# Mutating a nanobody against an ESAT-6-like protein

The target is an ESAT-6-like protein from Microbacterium.

Target sequence: MSERIMVTQAGMDQLIDQLRDAVQHFTQLLETLDQEVSTLRGRWTGEASDAYDRAQREWTAKLTALNELLAEHRHTTVRAQEIFQDARRKNEALWS

Starting nanobody, numbered sequentially along the chain: EVQLVESGGGLVQAGGSLRLFCAASGFFVDIAGISWLRQAPGKRREWVALITGSGNTYYADSVKDRFTISRDNAKNTVSLQMNSLKPEDTAIYFCARLLFVSRPEREDDYDYWGQGTQVTVSS

Backbone model:
């Protein structure tokens, strides 16, 4: 029971880190695109420019929401691990 | 829940230095854009510095070469080192999360703001 819980939490934490790295990669791509498009806006205006701004705001909002979700799940994983380790210490004290 | 909390403000003499901290919770700072902005008495809020999710840094002309923005991913904090302070740097300093990094002066592109920390530079 205890070892299985520890492995499951470590596996979840690693998955969270992998997803965080993927989100960072997409964030870097969108930041680069935003900077390049911003250079073109001096000559590219009107409805096409506004539509692009809206699309990029939507993508940024989704990646930002995922950032928040991953931060929430990491906090939950750490809390669960602390509870498990405290229970292990109490059980060891009973048998010593 | 997203929160930004500034600290490190205070009173300092002209020519002195001060370091501000922005503690973030509810998201990772290394995949978000974070700016420092400031509001002097009787003036509109102005952008000071930006660090992007990719780690690039940008500064307003008025603080370039005197201020340095940085972040600590392990502590999930962004900081602003302010050197060679002048009385015109006196303001309430805010940290805020920026959605579009190419337009840091647009207040509508920030979705979360800290409460601010006062910096006062005496002559």
């Amino acid at each position: 029971m205890s070892e299985r819980i520890m492995v499951t939490q470590a596996g979840m934490d690693q998955l969270i880190d992998q997803l965080r790295d993927a989100v960072q990669h997409f964030t870097q791509l969108l930041e680069t695109l935003d900077q390049e498009v911003s250079t073109l806006r001096g000559r590219w205006t009107g409805e096409a420019s506004d539509a692009y701004d809206r699309a990029q705001r939507e993508w940024t909002a989704k990646l930002t929401a995922l950032n928040e979700l991953l931060a929430e799940h990491r906090h939950t994983t750490v809390r669960a691990q602390e509870i498990f380790q405290d229970a292990r210490r109490k059980n060891e004290a009973l048998w010593s | 829940e997203v929160q930004l909390v500034e600290s490190g403000g205070g009173l300092v003499q002209a020519g002195g230095s001060l370091r501000l901290f922005c503690a973030a919770s509810g998201f990772f700072v290394d995949i978000a854009g974070i700016s420092w902005l400031r509001q002097a008495p009787g003036k509109r809020r102005e952008w000071v510095a930006l660090i992007t999710g990719s780690g690039n840094t940008y500064y307003a002309d008025s603080v370039k070469d005197r201020f340095t923005i940085s972040r600590d991913n392990a502590k999930n904090t962004v900081s602003l080192q302010m050197n060679s302070l002048k009385p015109e740097d006196t303001a309430i300093y805010f940290c805020a999360r920026l959605l579009f990094v190419s337009r840091p002066e647009r207040e509508d592109d920030y979705d979360y703001w800290g409460q601010g920390t006062q910096v006062t530079v005496s002559s």

All structures and mutation effects here come from computation, not experiment.

1. What does I31L do in CDR1? It is predicted to be advantageous, and the variant becomes the parent for further mutations. Leucine rests against the target's Val23, Gln24 and Asn67, just as isoleucine does. Its different branching may fit better, but the contacts alone do not explain the gain.

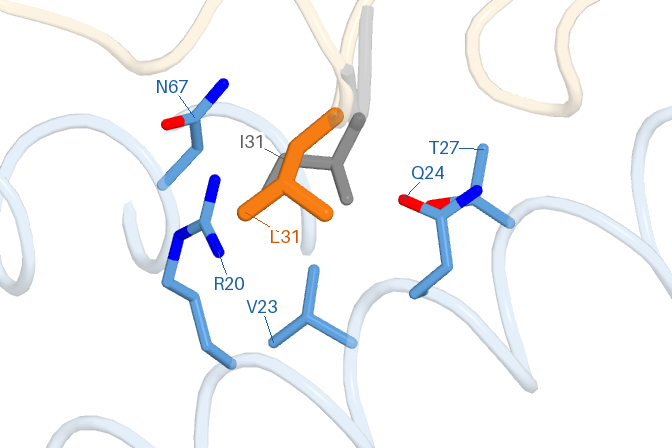
I31L, with the old side chain in gray, the new one in orange, and target residues including Val23, Gln24 and Asn67 in blue. Throughout, dashed lines are the polar contacts of just the one model drawn; the text follows the consensus of the predictions, so the two can differ.

2. How does T52M fare in CDR2? The mutation is predicted to be tolerated, and the parent stays. Threonine's hydrogen bond to target Glu31 gives way to methionine packing against the same residue, apparently an even trade.

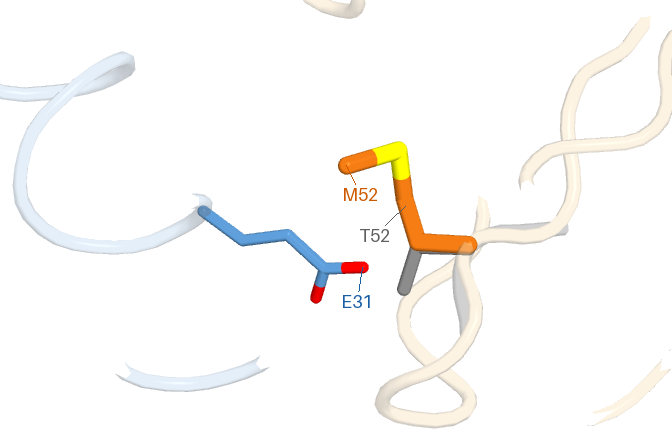
T52M beside target Glu31.

3. What happens with L31P/S54R, spanning CDR1 and CDR2? This variant is predicted to bind more weakly. Arginine adds hydrogen bonds to target Thr32 and Gln35 but lacks serine's side-chain bond to Glu31. Proline loses touch with target Asn67 and may constrain the loop. Either mutation could be responsible.

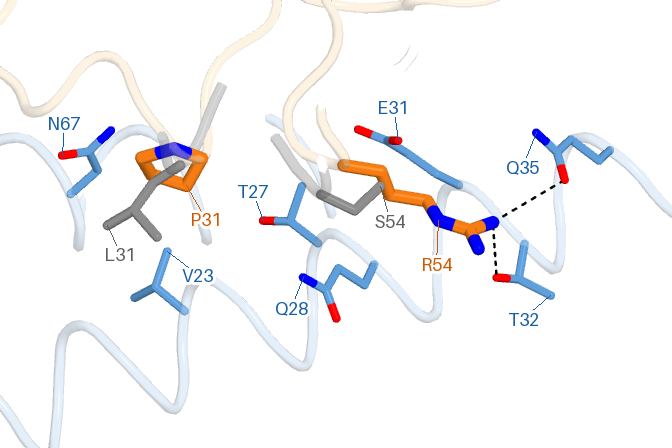
L31P/S54R with target Val23, Glu31, Thr32, Gln35 and Asn67.

4. What comes of F27T/F28I/S102Q? The combination is predicted to be damaging. In the parent, Phe27 only grazes the target, Phe28 lies against target Arg20, Leu70, Ala71 and Arg74, and Ser102 in CDR3 hydrogen-bonds to target Asp34. The variant cannot be placed reliably, so lost aromatic packing is only one possible cause.

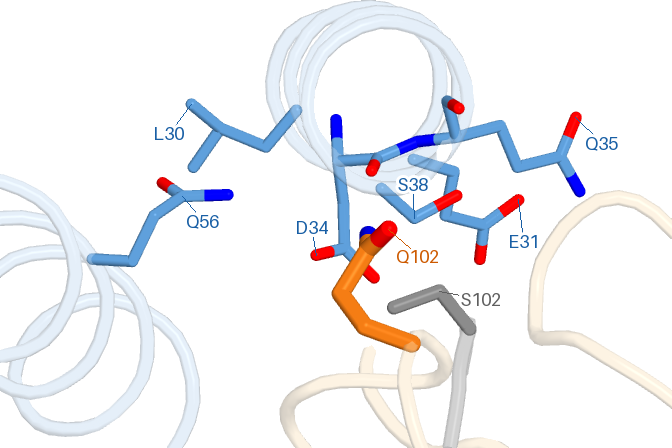
S102Q laid onto the parent's pose, near target Asp34, Gln35 and Ser38.

5. How does CDR3 take R97K/D108T? Weaker binding is predicted. Lysine keeps arginine's salt bridge to target Glu68, and binder position 108 has no lasting contact before or after. The binder's Asp111 now sits near target Glu68, but that possible repulsion is thin evidence for a cause.

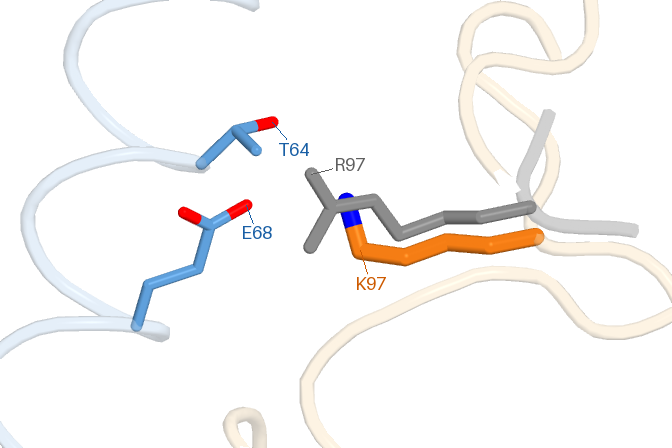
R97K with target Thr64 and Glu68.

6. What does F28R do by itself? It is predicted to be damaging, and no dependable binding pose emerges. Phenylalanine suits the patch formed by target Leu70, Ala71, Arg20 and Arg74, whereas a positive side chain probably sits poorly between those arginines.

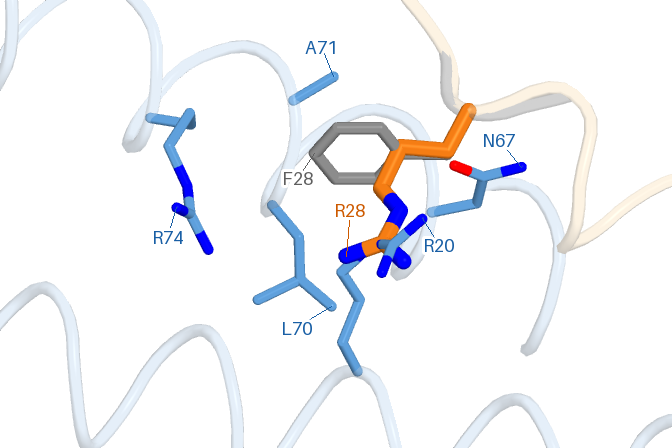
F28R laid onto the parent's pose, with target Arg20, Leu70, Ala71 and Arg74.

7. What about R103W in CDR3? The variant is predicted to bind more weakly. The parent's Arg103 forms a salt bridge with target Asp53, although it also lies near the positive Arg41 and Arg57. Tryptophan cannot make that bridge and may be too bulky, but its placement is uncertain.

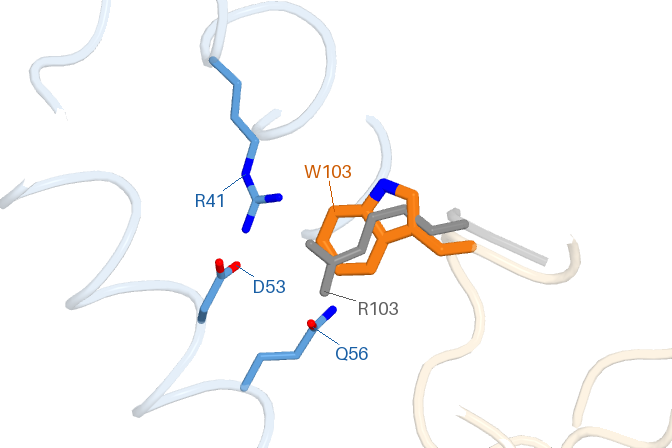
R103W with target Arg41, Asp53 and Gln56.

8. Where does F28Q/R97H lead? The pair is predicted to be severely damaging, with no trustworthy pose to inspect. Glutamine removes the ring that covers target Leu70 and Ala71, while the shorter, mostly neutral histidine is unlikely to keep the salt bridge to target Glu68. Both losses may contribute.

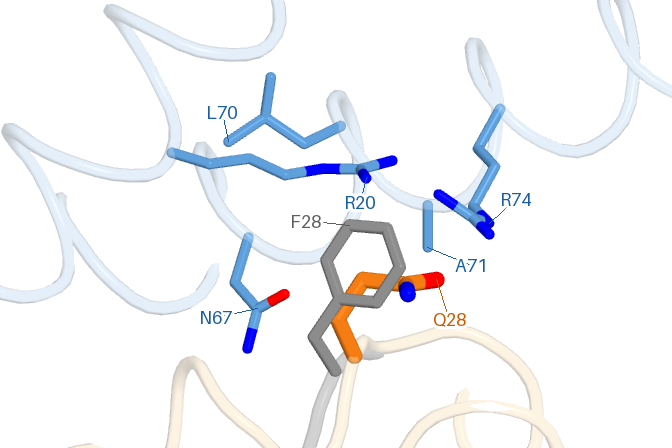
F28Q with target Arg20, Leu70, Ala71 and Arg74.

9. What follows when S54A/Y58F strips hydroxyl groups from CDR2? The change is predicted to be tolerated, though it is not carried forward. Side-chain hydrogen bonds to target Glu31 and Gln35 disappear, while alanine keeps the backbone bond to Glu31 and the packing against Gln28. These hydroxyls appear dispensable here.

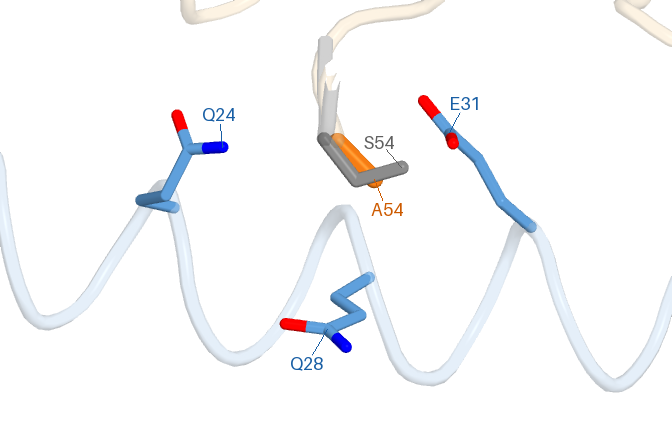
S54A with target Gln24, Gln28 and Glu31.

10. How does S102R/D109L play out in CDR3? Predicted binding is about the same, so the parent stands. Arginine replaces serine's hydrogen bonds to target Asp34 with a salt bridge, while leucine gives up aspartate's bridge to target Arg57. Gain and loss may cancel.

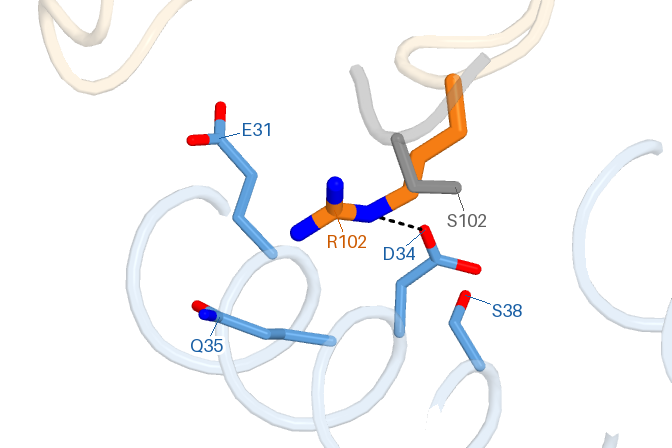
S102R with target Glu31, Asp34, Gln35 and Ser38.

11. What is the effect of G53N/S54E in CDR2? It is predicted to be damaging. Asparagine touches target Thr27 but loses glycine's backbone hydrogen bonds to Gln24 and Glu31. Glutamate replaces serine's bonds to target Glu31 with a nearby negative charge, which probably repels it.

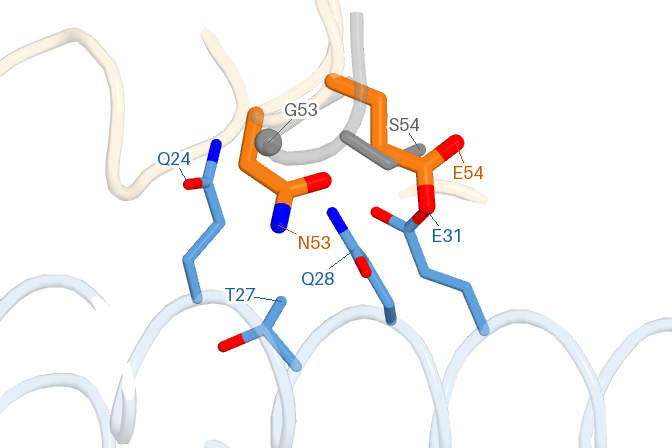
G53N/S54E with target Gln24, Thr27, Gln28 and Glu31.

12. What happens with G53A/F100R? This variant is predicted to bind more tightly and becomes the parent. In CDR3, phenylalanine leans on target Gln56 and Arg57, whereas arginine forms salt bridges with Asp34 and Asp53, despite nearby Arg41. Alanine keeps the backbone bond to target Glu31 but loses that to Gln24. The new bridges are a plausible explanation, though neither mutation is tested alone.

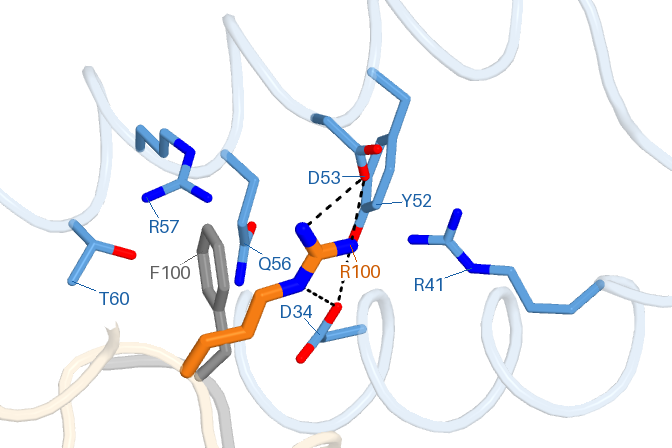
F100R with target Asp34, Arg41, Asp53, Gln56 and Arg57.

13. How does F27H/T52E fare? Much weaker binding is predicted. The parent's Phe27 and Thr52 make only glancing contacts, and the variant has no reliable pose. Glutamate could repel target Glu31, and losing phenylalanine could unsettle CDR1, but the contacts cannot confirm either idea.

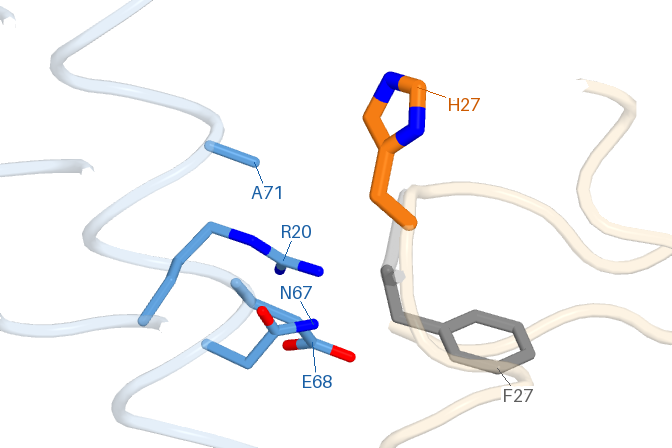
F27H with target Asn67, Glu68 and Ala71.

14. What comes of F28L/L31T/Y58N? Together they are predicted to be severely damaging. The parent's Phe28 covers target Leu70, Ala71 and Arg74, its Leu31 meets target Gln24 and Asn67, and its Tyr58 bonds to target Gln35. The new arrangement is uncertain, but smaller side chains may leave these surfaces poorly covered.

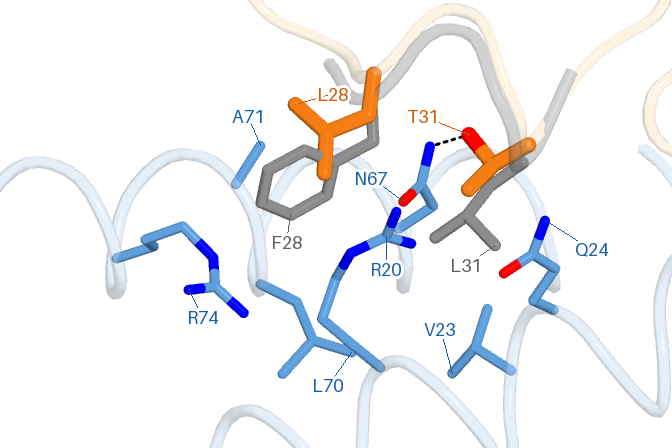
F28L/L31T with target Gln24, Asn67, Leu70, Ala71 and Arg74.

15. What does A53D/S54D/V101L do? The variant is predicted to bind far more weakly. Leucine in CDR3 packs against target Glu31 as valine does, but binder positions 53 and 54 lose their hydrogen bonds to it, and binder Tyr58 loses its bond to target Gln35. As in variant 11, acidic side chains near Glu31 are the likely problem.

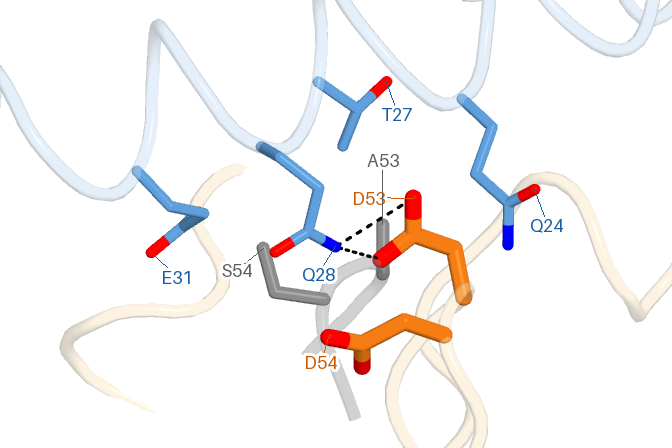
A53D/S54D with target Gln24, Thr27, Gln28 and Glu31.

16. How does T52M behave in the current parent? It is again predicted to be tolerated and is not kept. Threonine now only brushes target Glu31, while methionine lies against both Glu31 and Gln35. The extra contact brings no clear benefit.

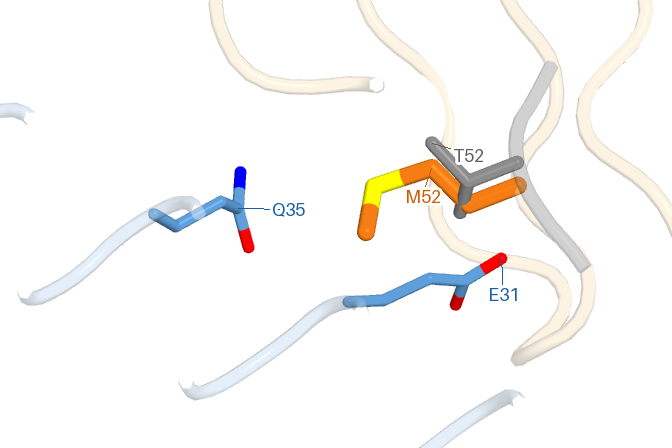
T52M with target Glu31 and Gln35.

17. What about G33A/T52M/Y58K? The combination is predicted to be advantageous and is carried forward. Alanine in CDR1 adds a faint contact with target Glu31, methionine again covers Glu31 and Gln35, and lysine preserves tyrosine's hydrogen bond to Gln35. The binder's Leu31 also gains contacts with target Arg20 and Asn67. Since T52M alone is neutral, the gain probably needs at least one of its partners, perhaps because lysine suits this acidic neighborhood.

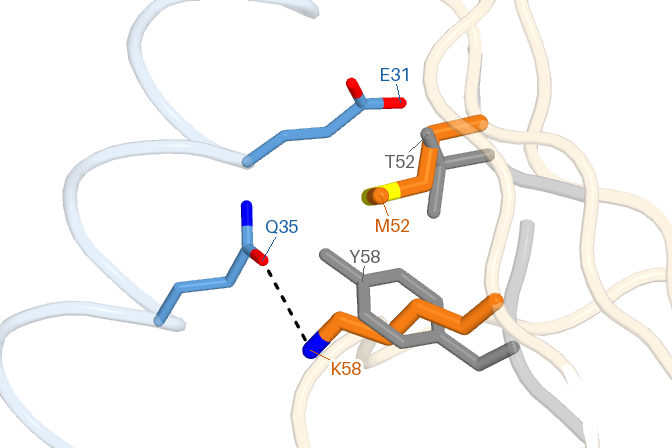
T52M/Y58K with target Glu31 and Gln35.

18. What is the effect of D108E in CDR3? It is predicted to be tolerated, leaving the parent in place. Neither acidic side chain touches the target consistently, and the binder's Phe28 loses its packing against target Arg20 at no evident cost.

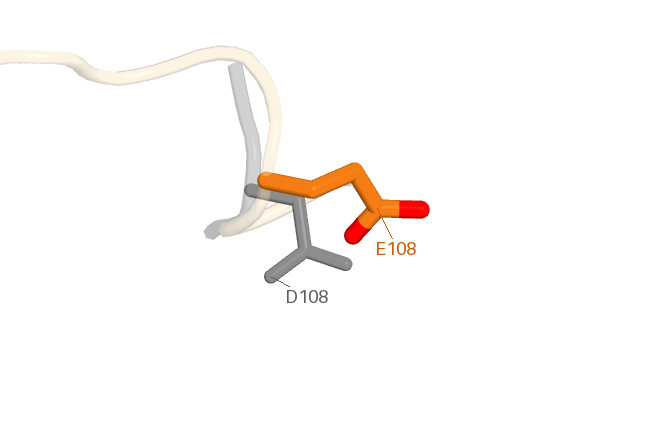
D108E, with no target residue close enough to draw.

The best design carries I31L/G33A/T52M/G53A/Y58K/F100R. It is predicted to bind much more tightly than the starting nanobody, with moderate confidence in the modelled interface.

Final sequence: EVQLVESGGGLVQAGGSLRLFCAASGFFVDLAAISWLRQAPGKRREWVALIMASGNTKYADSVKDRFTISRDNAKNTVSLQMNSLKPEDTAIYFCARLLRVSRPEREDDYDYWGQGTQVTVSS

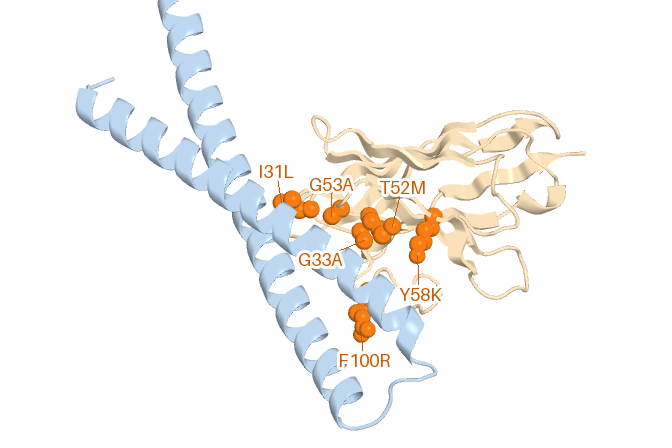
The final complex, with the target in pale blue, the binder in pale orange and the mutated side chains as orange spheres.

On this helical target, the predictions favor hydrophobic packing from CDR1: an aromatic Phe28 against target Leu70, Ala71 and the flanking arginines, and Leu31 against target Gln24 and Asn67. In CDR2, they favor small residues at 53 and 54 whose backbones can bond to target Glu31. Binder Met52 and Lys58 reach target Gln35, and are favored as a set with Ala33. In CDR3, the preferred pattern is Arg97 facing target Glu68, Arg100 facing target Asp34 and Asp53, and a polar partner for Asp34 at binder position 102.

The predictions argue against acidic side chains at binder positions 52 to 54, proline at 31, tryptophan at 103, and replacing Phe28 or Arg97. Every variant with such a change is predicted to bind more weakly, although only F28R and R103W are tested in isolation.